# Shaping a minibinder for a DUF2513 domain-containing protein

Target, a DUF2513 domain-containing protein or one domain of it: MKLNYDCIRDILLTVESLDRIDSSVYLDDYKKYKLLEKYSNDEIQYHSIKLIQEEYVQGLKVSGSDITNAIFMEDLTWKGHELLNDIRSESVFKETKTKVINSIGTVSLSIFQQLAVDIAMKTLGLK

Starting minibinder, 73 residues: DIYDEAAADLRENFPELSHEEVLRLVARVQAVREPGYGGYSPDRERTLEKIRRRLSALDPEKAAEFLARYLGL

Structure prediction before any mutation:
Amino acid sequence: MKLNYDCIRDILLTVESLDRIDSSVYLDDYKKYKLLEKYSNDEIQYHSIKLIQEEYVQGLKVSGSDITNAIFMEDLTWKGHELLNDIRSESVFKETKTKVINSIGTVSLSIFQQLAVDIAMKTLGLK
Amino acid sequence: DIYDEAAADLRENFPELSHEEVLRLVARVQAVREPGYGGYSPDRERTLEKIRRRLSALDPEKAAEFLARYLGL
Repeated sequence: MKLNYDCIRDILLTVESLDRIDSSVYLDDYKKYKLLEKYSNDEIQYHSIKLIQEEYVQGLKVSGSDITNAIFMEDLTWKGHELLNDIRSESVFKETKTKVINSIGTVSLSIFQQLAVDIAMKTLGLK
Repeated sequence: DIYDEAAADLRENFPELSHEEVLRLVARVQAVREPGYGGYSPDRERTLEKIRRRLSALDPEKAAEFLARYLGL
């Protein structure tokens, strides 16, 4: 599945918005979150697992001998906070997506983040 | 396995818990018993307190039995 940068940003924003110490996003019930309800189950699963694997999001996974595995997203890592902050601006995010789509079509998340930083620095007059 | 047993015990002894809450509590038990499983290593003391606080609010005696059986407390 191709990276959907909108889905990634909306997941990060949703995890950041958890305002209780015991709160978590249960992936099987993700549609209760306004920002996430528009995505398919496959999109949410793929991008959430990717964010946990790449250490942007702290997750919990339960596995037993049963066929069902449950995944919870509990918090952003420091790396996750940095990524979200670099892509939080709607104008920066939109311009970054446009540059990626018009050129290669898809880049790694770390390259996407670096492009967003470059665009933000240009906007601030630092480049 | 022990995590299937923990889930069954939570459902039986704490019927107020939703399906999601049971799974989340079992995931926390697993994180305490197997640090680093699935690439996640939460703070042990904080994770224990989340389990204890939730179960004790429902039934302190059954919470103590659960903690002793699955977490050695």

The target site lies mostly on strands. It offers nonpolar side chains at Leu60, Val62, Ala70 and Phe72, with Tyr26 and the helical Ile52 adding further surface. Its polar groups include Ser24, Gln58, Ser63, Ser65 and the acidic Glu74.

Nothing here is measured in the laboratory: all structures and binding effects are computational predictions. Each step makes one mutation in the current lead, the best design up to that point.

## 1. Y40L

Q: What happens when Y40L replaces a tyrosine in a binder loop with leucine?

A: The predicted effect is neutral. The starting design has no reliably placed binding mode, so there are no old contacts to compare. Leu40 is modelled against target Ile52, Gly59, Leu60 and Lys61, but this brings no advantage, and the start remains the current lead.

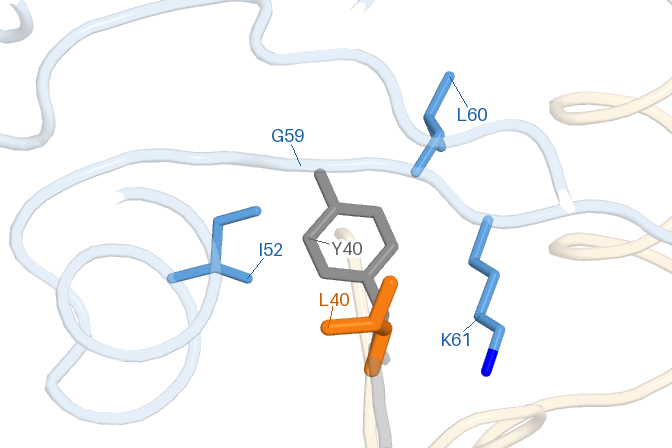
Y40L near target Ile52, Gly59, Leu60 and Lys61, with the old binder laid onto the new pose, the old side chain gray, the new one orange and target residues blue. Each close-up shows one of several predicted models, with close polar atoms joined by dashes; the text counts only contacts that most of the models share.

## 2. V26I

Q: Does V26I, adding one carbon in the binder's second helix, make a difference?

A: The prediction is essentially unchanged. Ile26 only grazes target Ile67, so the extra carbon probably buries little surface. Val26 stays.

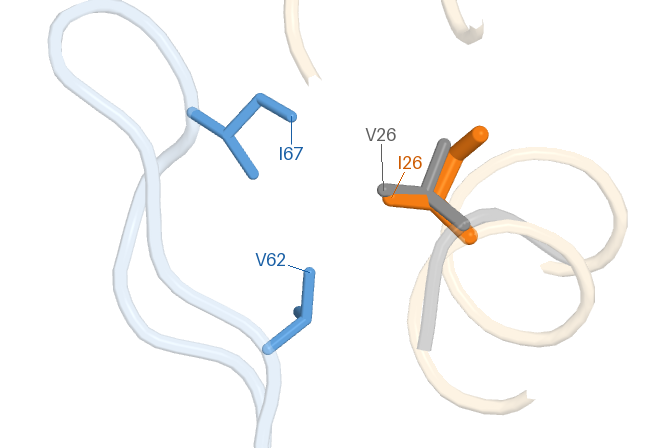
V26I beside target Val62 and Ile67.

## 3. R28L

Q: How does R28L, trading a charge for a nonpolar side chain in the second helix, fare?

A: The predicted effect is positive, and this variant becomes the current lead. Whereas the Arg28 design cannot be placed with confidence, Leu28 rests against target Leu60. A leucine plausibly suits that hydrophobic neighbour better than a charged guanidinium group does.

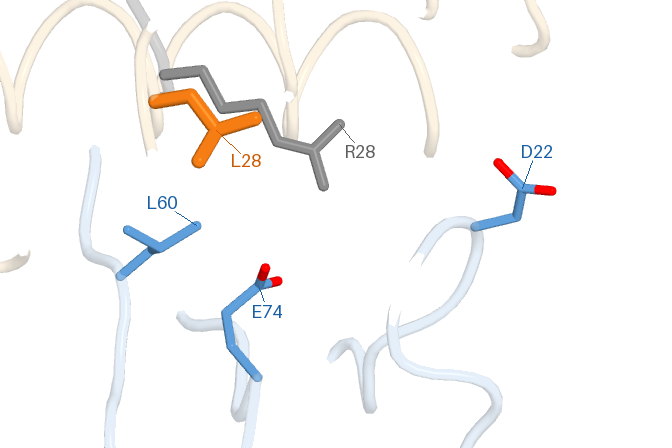
R28L with target Asp22, Leu60 and Glu74.

## 4. G39L

Q: What comes of giving a loop glycine a side chain with G39L?

A: The predicted effect is negligible, so Gly39 is kept. Glycine just brushes target Glu55, while leucine reaches Ile52, Lys61 and Ile71. Elsewhere, binder Arg24 gains a hydrogen bond to target Ser24 and binder Lys50 a salt bridge to Asp75, but binder Gln30 leaves Val62. Added contacts need not add up to a better design.

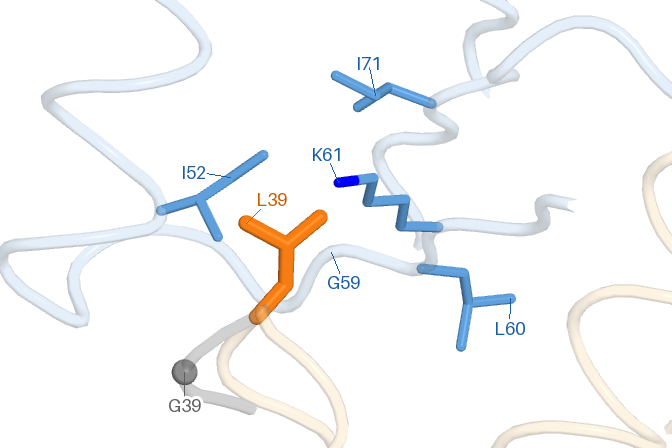
G39L among target Ile52, Lys61 and Ile71.

## 5. Y37I

Q: And if Y37I exchanges a loop aromatic for isoleucine?

A: The outcome is predicted to be neutral. Tyr37 lies against target Lys61 and hydrogen-bonds to Ser63, whereas Ile37 makes no lasting contact. New packing between binder Arg53 and target Ile21 may offset the loss. The current lead keeps Tyr37.

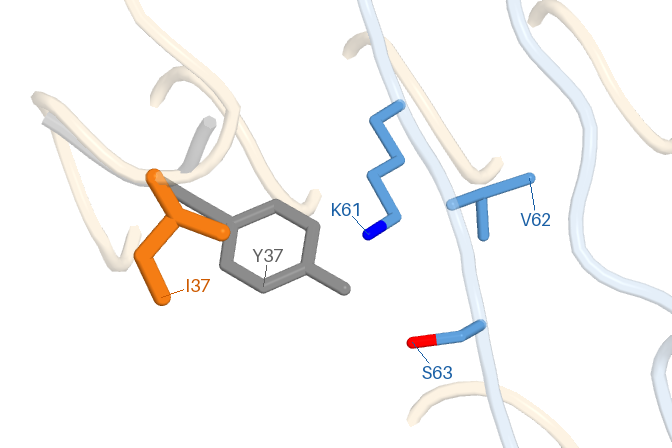
Y37I alongside target Lys61, Val62 and Ser63.

## 6. R24L

Q: R24L turns another arginine of the second helix into leucine. What follows?

A: The predicted effect is negative, and the mutation is dropped. Arg24 leans on target Phe72 and forms a salt bridge with Glu74. With leucine, the binder's placement becomes uncertain. Leucine offers hydrocarbon but cannot pair with a carboxylate, which suggests that the charge matters here.

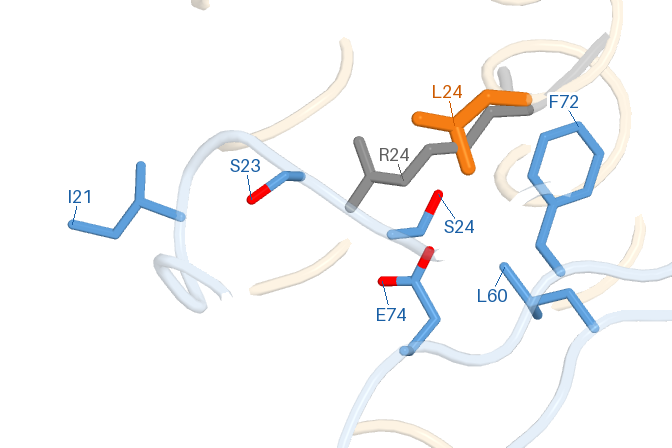
R24L near target Ser24, Phe72 and Glu74.

## 7. R24D

Q: What does reversing the charge at the same position, R24D, do?

A: Its predicted effect is strongly negative, so Arg24 remains. The arrangement holding arginine against target Phe72 and Glu74 gives way to no dependable pose. Aspartate is short and would bring negative charge toward Glu74, probably replacing attraction with repulsion.

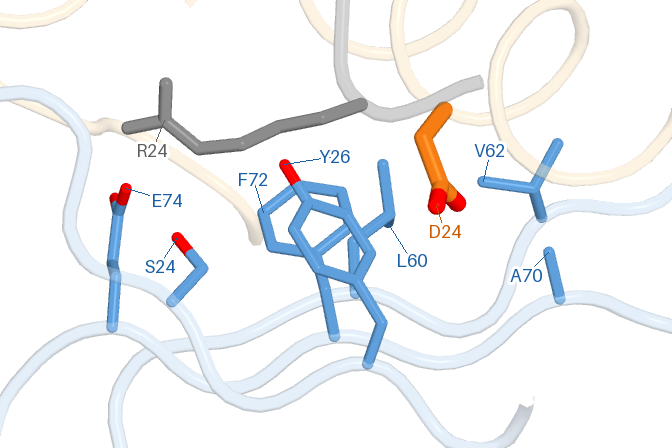
R24D with target Ser24, Tyr26, Phe72 and Glu74.

## 8. Y40L

Q: How does the loop mutation Y40L behave now that the binder carries Leu28?

A: Again the predicted effect is neutral, and Tyr40 is retained. Tyrosine covers target Gln58, Gly59 and Leu60; leucine shifts to Gly59, Leu60 and Lys61, while binder Arg53 picks up target Ile21. One set of packing contacts seems to substitute for another.

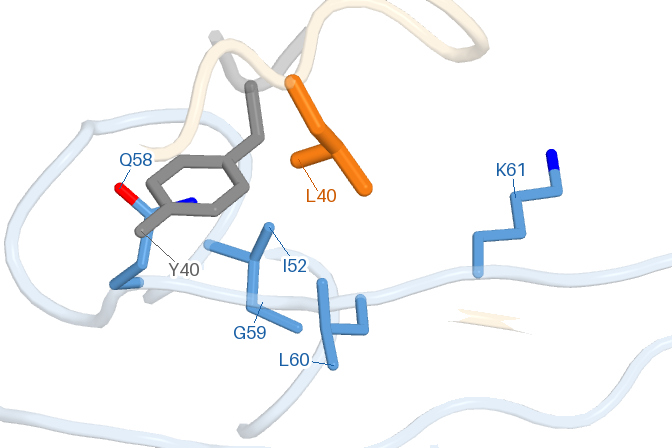
Y40L beside target Gln58, Gly59, Leu60 and Lys61.

## 9. L23G

Q: Suppose L23G puts glycine in place of a leucine in the second helix. What then?

A: A large negative effect is predicted, and Leu23 stays. Leucine nestles against target Ile67 and Phe72, while the glycine variant has no well-defined docking. Glycine removes that hydrophobic surface and also tends to loosen helices; either could contribute.

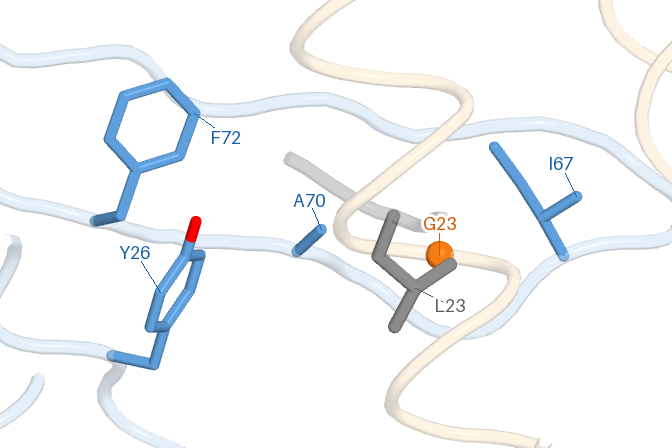
L23G near target Tyr26, Ile67, Ala70 and Phe72.

## 10. E34D

Q: Does shortening an acidic loop residue with E34D matter?

A: No appreciable effect is predicted. Neither Glu34 nor Asp34 engages the target consistently, and the charge is conserved. Binder Arg53 gains contact with target Ile21, but the current lead stands.

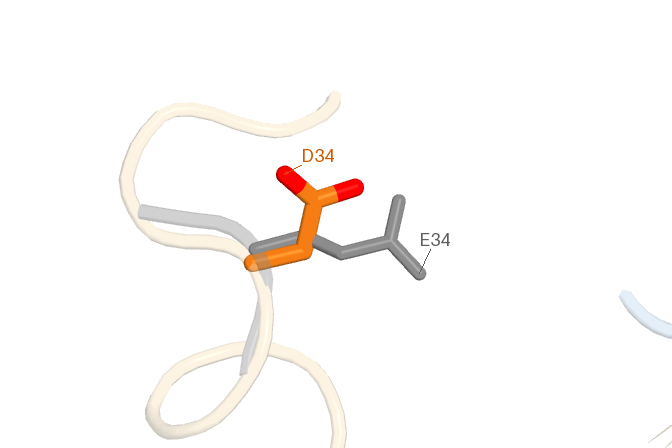
E34D, with no target residue close enough to draw.

## 11. R24N

Q: What about R24N, which places a neutral polar side chain in the second helix?

A: The predicted effect is strongly negative, and the mutation is discarded. Arginine's contacts with target Phe72 and Glu74 have no clear counterpart, since the variant cannot be positioned reliably. Leucine, aspartate and asparagine all lack arginine's reach and positive charge, so this position probably needs one or both.

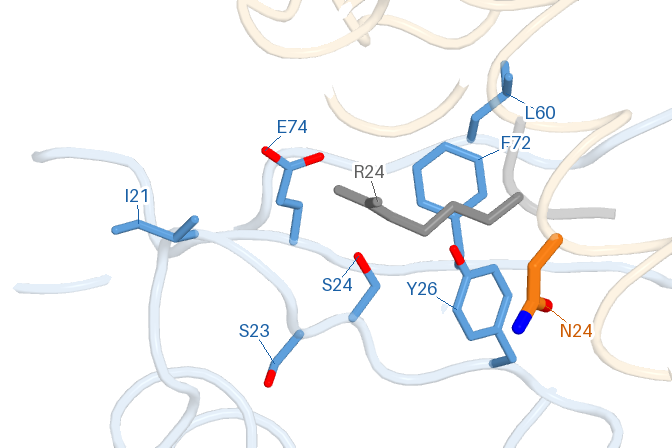
R24N among target Ser23, Ser24, Phe72 and Glu74.

## 12. A27L

Q: How does the design respond when A27L enlarges an alanine in the second helix?

A: The predicted effect is sharply negative, so Ala27 is kept. Its methyl group sits among target Leu60, Val62 and Phe72, and no convincing pose emerges with leucine. The likely reason is crowding: even a hydrophobic patch can reject a hydrophobic residue that is too large.

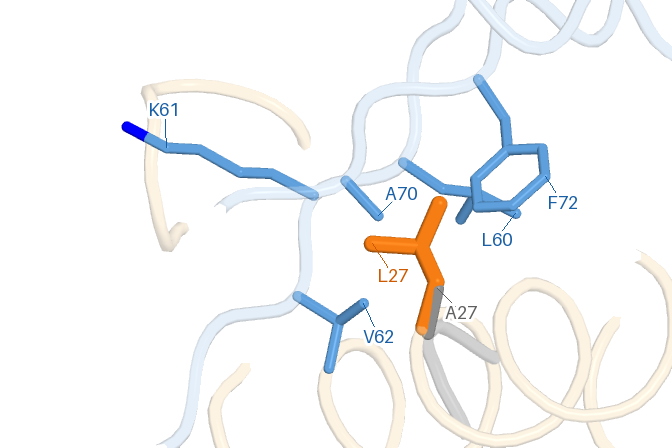
A27L, with the variant laid onto the earlier design's pose, near target Leu60, Val62 and Phe72.

## 13. L23F

Q: What is the effect of L23F, an aromatic ring in the second helix?

A: It is predicted to be negative, though less so than glycine. Leucine's fit against target Ile67 and Phe72 is replaced by an uncertain placement. With both a smaller and a larger residue faring worse, shape appears to matter here, and Leu23 is retained.

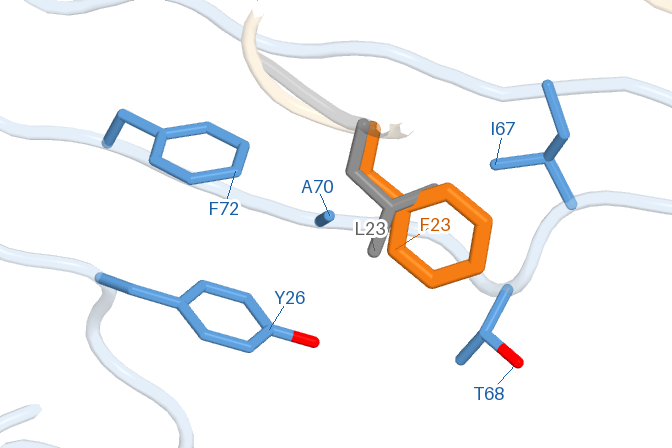
L23F beside target Tyr26, Ile67, Thr68 and Phe72.

## 14. R46E

Q: R46E reverses a charge in the binder's third helix. Where does that leave the design?

A: The predicted effect is strongly positive, making R28L/R46E the current lead. Arg46 forms a salt bridge with target Asp75, yet Glu46 has no persistent target partner. The gains appear elsewhere: binder Arg24 hydrogen-bonds to target Ser24, and binder Tyr37 settles onto Ile52 and Gly59 while giving up its hydrogen bond to Ser63. Removing the salt bridge may let the binder seat differently, but the contacts at position 46 do not explain so large a gain.

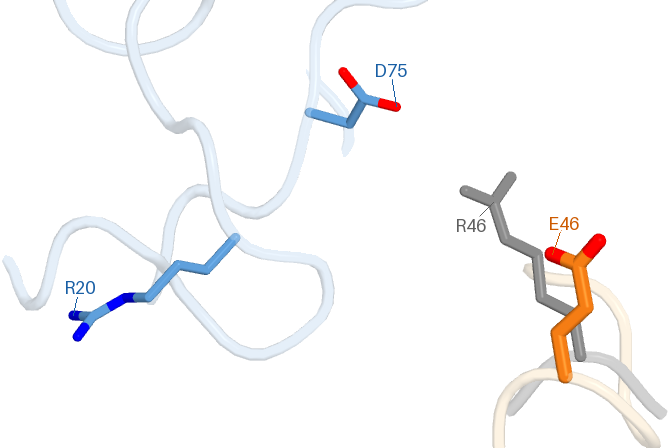
R46E with target Arg20 and Asp75.

## 15. Y40F

Q: What happens when Y40F removes the hydroxyl from this loop tyrosine?

A: A strongly negative effect is predicted, and Tyr40 stays. In the current lead it touches target Gln58 and Thr77, whereas Phe40 moves to Ile52, Leu60 and Lys61. Binder Tyr37 loses Ile52 and Gly59, and binder Arg24 loses its hydrogen bond to Ser24. The more hydrophobic ring may displace Tyr37. Leucine makes a similar shift without penalty in step 8, but that is before Tyr37 takes up these contacts.

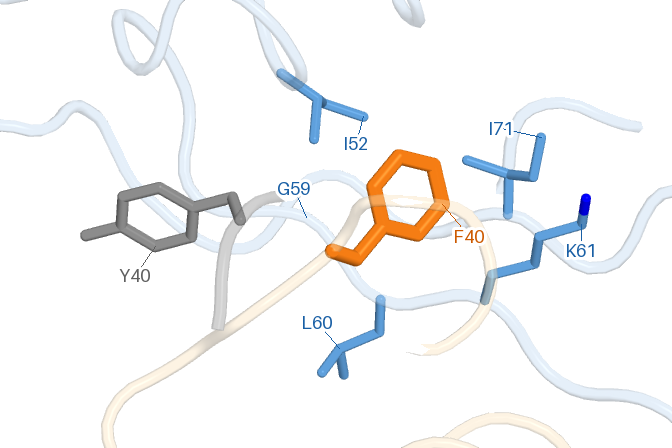
Y40F, with the old binder laid onto the new pose, near target Ile52, Leu60 and Lys61.

## 16. R24K

Q: How does R24K, exchanging one basic residue for another in the second helix, turn out?

A: The predicted effect is positive, and Lys24 joins the current lead. Like arginine, it hydrogen-bonds to target Ser24, lies against Phe72 and pairs with Glu74. Binder Leu23 gains packing with target Tyr26 and binder Gln30 a hydrogen bond to Ser63, while binder Glu20 loses its salt bridge to Lys32 and binder Tyr40 leaves Thr77. Lysine seems to preserve charge and reach while letting the helix adjust.

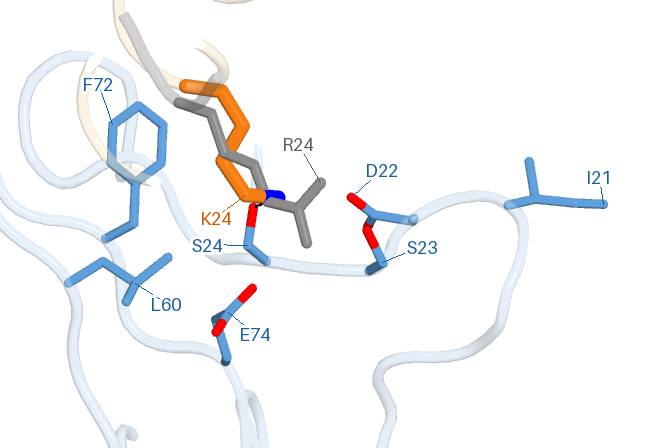
R24K near target Ser24, Phe72 and Glu74.

## What the target wants

The best design overall is R24K/R28L/R46E, with a confidently modelled interface and a strongly positive predicted effect relative to the start.

Final sequence: DIYDEAAADLRENFPELSHEEVLKLVALVQAVREPGYGGYSPDREETLEKIRRRLSALDPEKAAEFLARYLGL

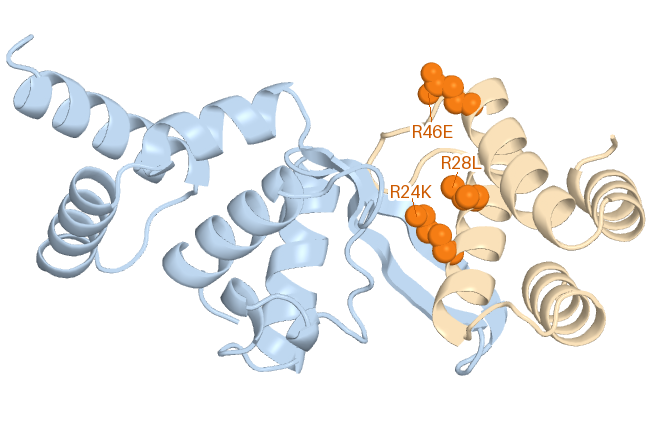
The whole final complex, with the target pale blue, the binder pale orange and the R24K/R28L/R46E side chains as orange spheres.

The predictions favor an interface carried by the binder's second helix. Position 24 calls for a long, positive side chain that reaches target Phe72 and Glu74, with lysine ahead of arginine. Position 23 suits leucine, which meets target Tyr26, Thr68, Ala70 and Phe72, and position 27 suits a small alanine against Leu60 and Phe72. Leucine is preferred to arginine at 28, although its contact with target Leu60 is not among those of the final model.

In the binder's loop, Tyr37 spreads over target Ile52, Gly59, Leu60 and Lys61, while Tyr40 meets Gln58. Replacing them with isoleucine and leucine, respectively, is neutral before R46E and untested afterward. Binder Val26 and Gln30 cover target Val62, and hydrogen bonds link Gln30 to target Ser63 and binder Asp4 to Ser65 and Thr68, though neither polar position is probed by mutation. At binder position 46, glutamate is strongly favored over arginine despite the lost salt bridge.

The predictions argue against neutral or acidic residues at binder position 24, glycine or phenylalanine at 23, added bulk at 27, and phenylalanine at 40 alongside Glu46. They favor matching size and charge at each position over simply adding contacts.